User: Which surface does this minibinder cover on its target, the RsbT co-antagonist protein RsbRD N-terminal domain-containing protein from a Deltaproteobacteria bacterium?

Target: MDLKERMLKSKGVILRSWYEHLLSTYPPETARFMKREPNQFANPVGHTIRRGMEAVLEGFLQGSGEDSISAPLDSIIRIRAVQSFTPSQAIAFVLHLKWILRDSLREDIMENRVSTAELETWDSRVDRIALLAFDIYMKCRETIYENRVNEVKNQSFRLLKRANLVVELPDTKIDPDPGNT

Starting binder: SQEEVIRLLPMADNPLTYIKVKYYLDEEPDKDYIRSLLRGIEEIYEQIKNDLTPEQRAKLESILYQARSIVRQL

The two are predicted to dock like this:
């Protein structure tokens, strides 16, 4: 069985380890809820992250281009961008995939069934995905900041409009200008 | 009961996170879906509101305030 076929067969185990690593960046009670709640309407965050990581891992193992990885990666990073993670905190889980893959391949590496060149190729792919994740994170933060600026503008407009509606002339109205006689 | 509060309170933050994703980052936010997420948070509040400690109440009311603030912008 070649290496790609073995890794695809182990995808479930790799994904579980990778998802558990991502969850370790959350408080324990939050991680437990995200891991254990299967209802996507009660746990849209956990559902979205798990599906996104599965799609990224599938694309990585198949050798797919960045186009097929970008959308599922974006779905993960969007969540982490609104959760107040720093850039490094939000994307470090991507780099950890290098370690998970080596752990899955431990016996193959020890028995020289995986060349140094193959490992360097996989490391390079992970690095490119991490750089893509960084770009996605920064775009998400820019979009969030732009929308927060628009919220302030909208709130300022509403306050000005309410102030104009509250500023009314008294019932003792000033007579019309004599000029329109 | 406290058993209900312990179970349901952690559930309220997850939909708030997703409201933020949908509102801030979608090009065309699904307003009806965002409103449904808020209703889910409100249902949790109604179910446990009489059993909250002051600390638990502050946490859940902060979640509600944030979700309602977003929905007002829709």

Advisor: It covers a largely helical surface running from target F33, past the N43, P44 and V45 segment, to R78, I79, V82 and I144. The binder meets it with helix 1 and the following loop. All structures and binding effects here are computed, not measured. Each candidate is compared with the template, the best design so far.

User: What happens with Y18W+Y24N in the binder?

Advisor: It ranks far worse, and the starting design remains the template. In helix 1, Y18 rests on target P44 and hydrogen bonds to T48, while Y24 lies against target I144 and N147. The candidate has no reliable pose, so its contacts are unknown and neither mutation can be blamed alone.

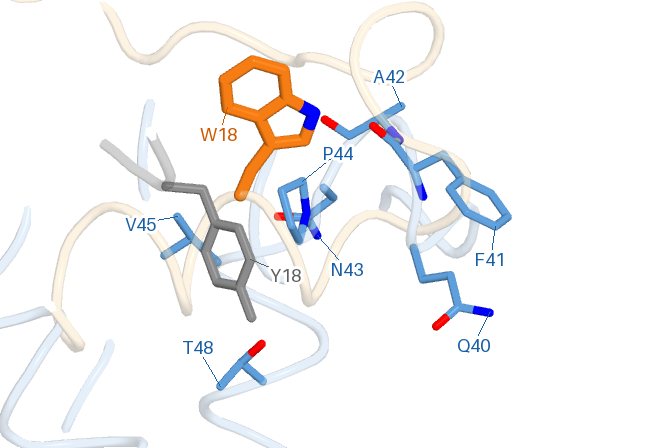
Y18W is overlaid on the template's pose near target P44, V45 and T48, with the old side chain gray, the new one orange and target residues blue. Only one of the repeated predictions is pictured each time, with dashes for its possible hydrogen bonds; the discussion ignores those that don't recur across predictions.

User: And N14T+R72P?

Advisor: Predicted binding is reduced, so both are dropped. Binder N14, in helix 1, hydrogen bonds to target N43 and the backbone of V45. Threonine still touches this region but loses those bonds, perhaps for lack of reach. Position 72 has no lasting target contact, though proline could also disturb helix 3.

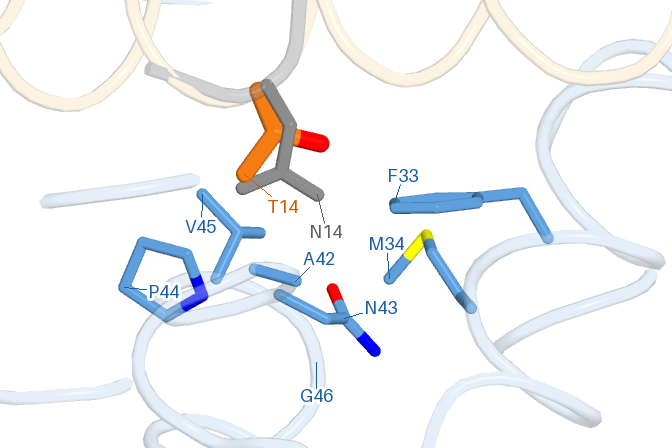
N14T is shown near target F33, N43, P44 and V45.

User: What about D26S?

Advisor: This candidate ranks lower and is set aside. Binder D26, in the loop after helix 1, forms a salt bridge with target R78, which the uncharged serine only grazes. Losing the charge pair probably outweighs the new packing of binder Y18 on target T48.

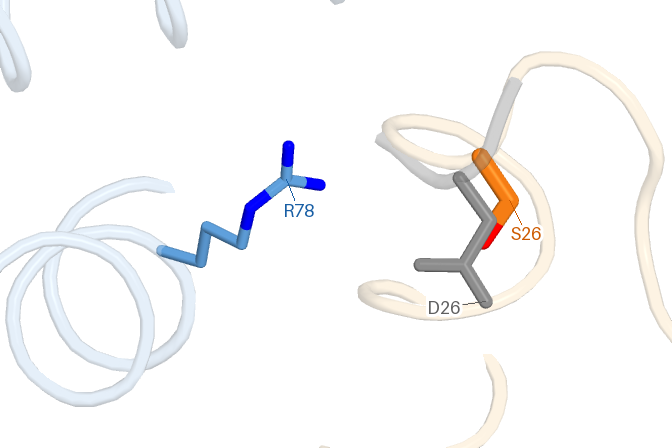
D26S is shown beside target R78.

User: How does Q73L fare?

Advisor: Predicted binding is essentially unchanged, and the template stays. At the end of binder helix 3, glutamine brushes target E151, whereas leucine packs against it. A nonpolar contact with a charged side chain seems to offer little here.

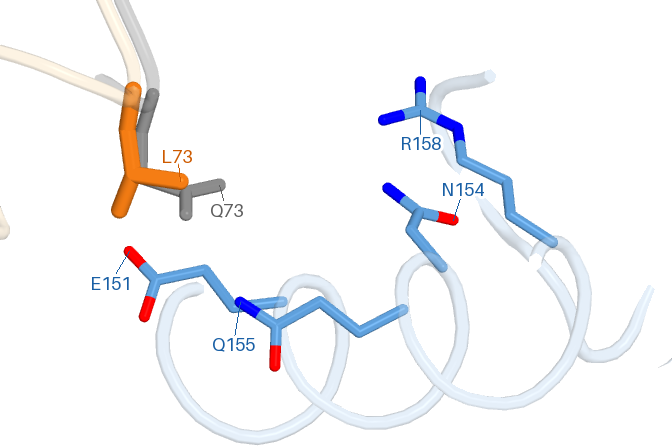
Q73L is shown with target E151, N154, Q155 and R158.

User: What comes of V21F+Q73E?

Advisor: The pair is predicted to weaken binding greatly and is discarded. Binder V21, in helix 1, nestles among target R78, I79 and V82. Phenylalanine loses V82, and the binder's Y18 hydrogen bond and D26 salt bridge also disappear, despite a new salt bridge from E73 to target R158. The large ring may displace the helix, although it is not tested alone.

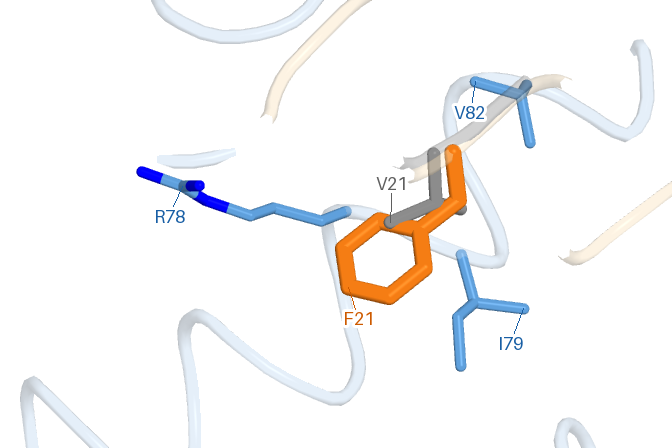
V21F is shown against target R78, I79 and V82.

User: And T17H+Y18Q?

Advisor: It ranks about level with the template, which is retained. In binder helix 1, histidine at 17 gives up target V45 but gains a hydrogen bond to Q83. Glutamine at 18 keeps target P44 and loses the bond to T48. These changes may offset each other, or each may matter little.

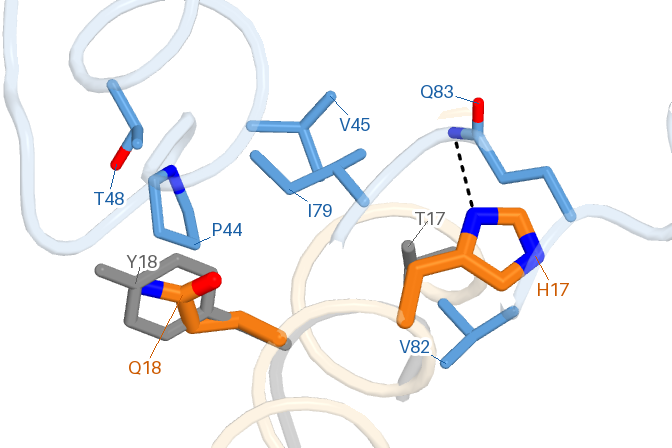
T17H+Y18Q is shown with target P44, V45, T48 and Q83.

User: What does P10A do?

Advisor: Predicted binding is improved, and this becomes the template. Binder P10 has no stable target contact, whereas alanine sits against target F33, and binder I6 now reaches target E29. Alanine restores a backbone NH and suits a helix, which plausibly lets this part of helix 1 settle onto the target.

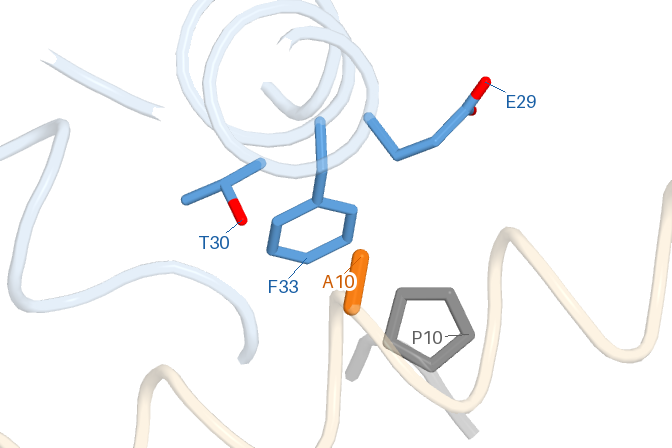
P10A is shown near target E29, T30 and F33.

User: How about K20N+Y23A?

Advisor: This ranks far lower, so the P10A template stands. In its helix 1, K20 leans on target V82, and Y23 both packs against and hydrogen bonds to target E151. The shorter replacements probably cannot reach these partners, but no dependable pose emerges, and their separate effects are unknown.

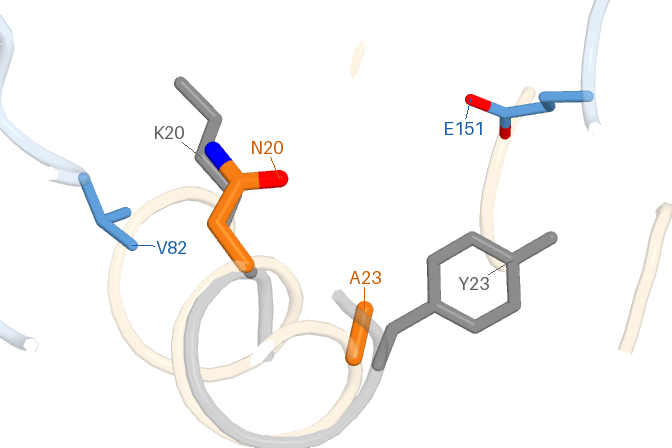
K20N+Y23A is shown with target V82 and E151.

User: What is the result of Y18W+D26E?

Advisor: It ranks better, and both mutations join the template. Binder Y18 touches target P44 and V45 and hydrogen bonds to T48. Tryptophan trades that bond and V45 for packing across P44, T48 and I79. Binder E26 only skims target R78, losing the salt bridge, while A10 gains contact with target E29.

The broader ring may suit this largely nonpolar patch, though neither mutation is isolated. The result also suggests that the earlier drop with Y18W+Y24N owes more to losing Y24.

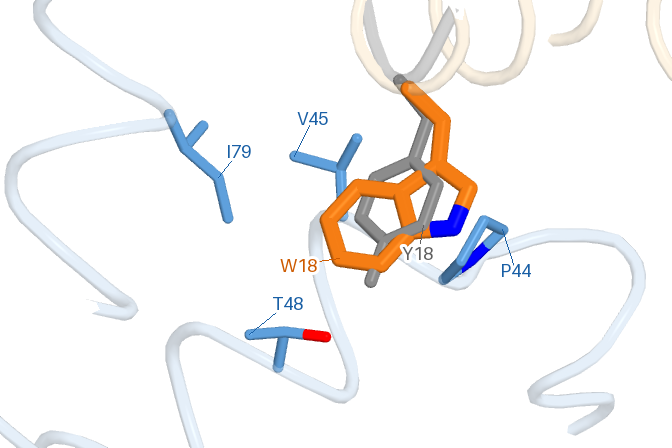
Y18W is shown against target P44, V45, T48 and I79.

User: And V21Y+L25I?

Advisor: Predicted binding is sharply reduced, and neither is kept. Tyrosine at binder position 21 retains target R78 but loses I79 and V82. In the binder loop, isoleucine at 25 picks up target V82 but loses T143 and leucine's backbone hydrogen bond to R78. New contacts from binder T17 and W18 do not compensate. Like V21F, this suggests a ring fits poorly at 21, though L25I may share the cost.

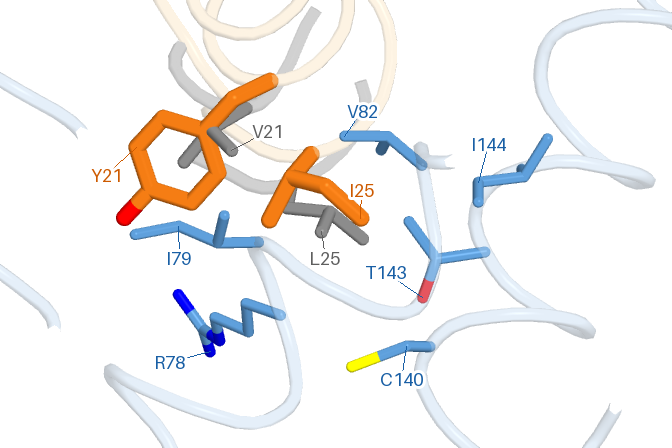
V21Y+L25I is shown with target R78, I79, V82, C140, T143 and I144.

User: What does M11E do?

Advisor: The ranking hardly moves, so the template keeps methionine. Either side chain at this position in binder helix 1 rests on target F33, suggesting that glutamate's carbon stem can stand in for methionine.

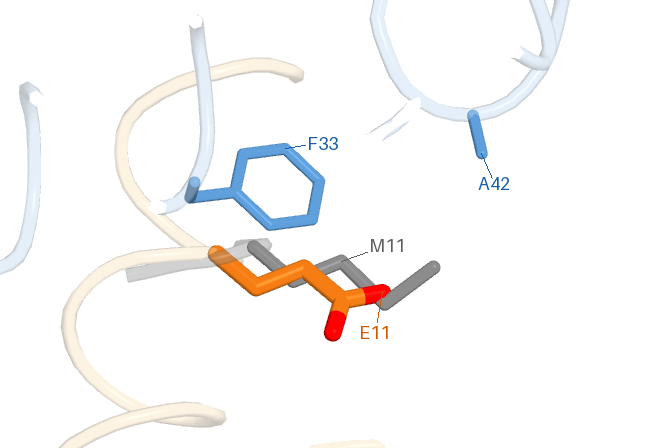
M11E is shown beside target F33 and A42.

User: How does E28V+L38F compare?

Advisor: Predicted binding is about the same, and the pair is not adopted. Binder position 28 lies in a loop and 38 in helix 2. Neither holds a contact with the target before or after, so the added hydrophobicity has no evident partner there.

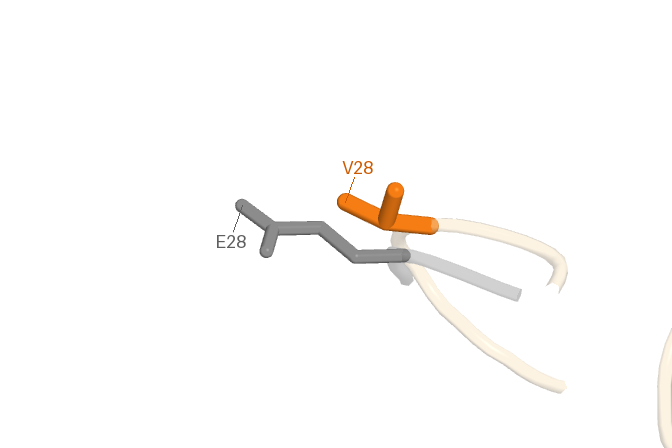
E28V is shown with no target residue close enough to draw.

User: And S69N?

Advisor: It ranks much the same, leaving the template as it is. This swaps one small polar residue for another in binder helix 3, and neither engages the target consistently.

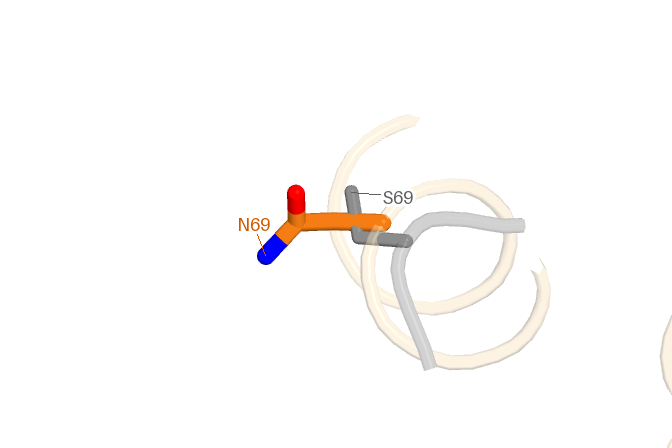
S69N is shown without target residues, as none lies near enough.

User: What happens with I6R+L25P?

Advisor: It ranks far worse and is not carried forward. Binder I6, in helix 1, touches target E29, while L25 fits among target R78, C140, T143 and I144. Proline could shrink that packing and constrain the loop that hydrogen bonds to R78. With no trustworthy pose, that remains an inference, and I6R may contribute.

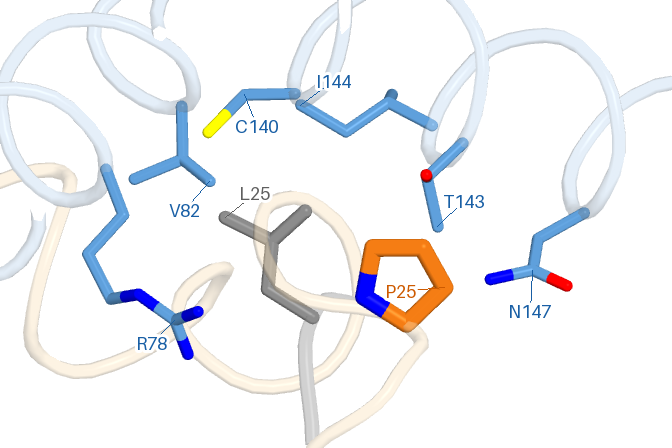
L25P is overlaid on the template's pose near target R78, C140, T143 and I144.

User: What about S1G?

Advisor: Predicted binding is effectively unchanged, so serine stays. The binder's first residue lies outside the helix and makes no persistent target contact in either form.

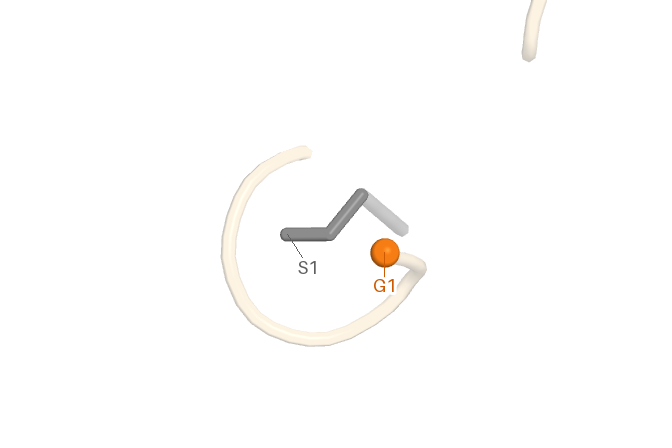
S1G is shown with no target residue within drawing range.

User: And M11E+P15L?

Advisor: This is predicted to strengthen binding and becomes the template. In binder helix 1, leucine at 15 reaches target P44, where proline had no regular contact, and E11 adds target A42 to its F33 contact. Binder R7 now lies on target F33 and forms a salt bridge with E37, while A10 shifts from target E29 to F33.

Since M11E alone makes little difference, P15L probably drives the gain, possibly with help from E11. Removing the proline may regularize the helix as well as add nonpolar packing.

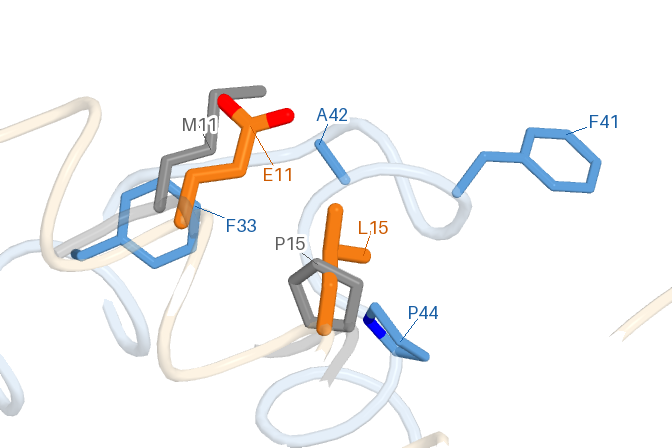
M11E+P15L is shown with target F33, F41, A42 and P44.

User: Which design is best overall?

Advisor: The latest template, carrying P10A+M11E+P15L+Y18W+D26E, ranks far better than the start and has a confidently predicted interface.

Final binder: SQEEVIRLLAEADNLLTWIKVKYYLEEEPDKDYIRSLLRGIEEIYEQIKNDLTPEQRAKLESILYQARSIVRQL

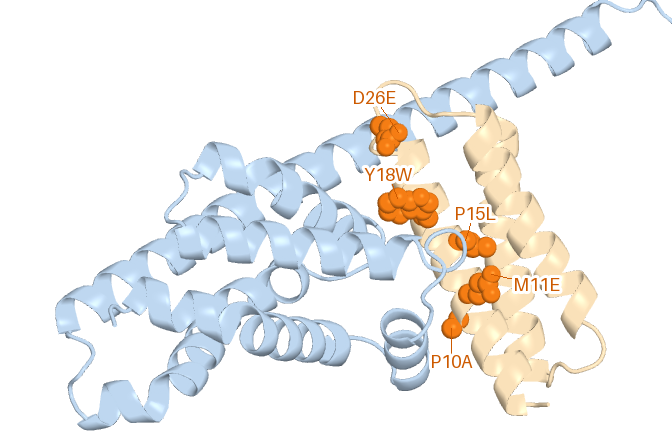
The final complex shows the target in pale blue, the binder in pale orange and the side chains changed from the start as orange spheres.

User: What does this target want from a binder?

Advisor: The predictions favor a well-formed helix 1 along the target surface. Near target F33, that means small, helix-friendly A10, a side chain with a carbon stem at 11, and R7 pairing with target E37. Around target N43 to T48, they favor the hydrogen-bonding amide of N14, nonpolar L15 and a broad ring such as W18.

Farther along, they support compact V21 against target I79 and V82, long K20 over V82, and L25 against C140, T143 and I144. Binder Y23 and Y24 supply rings and hydrogen bonds around target N147, R148 and E151. Most of this evidence comes from paired mutations, so individual contributions are uncertain.

The predictions argue against proline at binder positions 10, 15 or 25, rings at 21, and shortening 20, 23 or 24. Serine at 26 ranks below aspartate, although the final design does without that salt bridge. The mutations at 1, 28, 38 and 69, away from the interface, offer no predicted gain.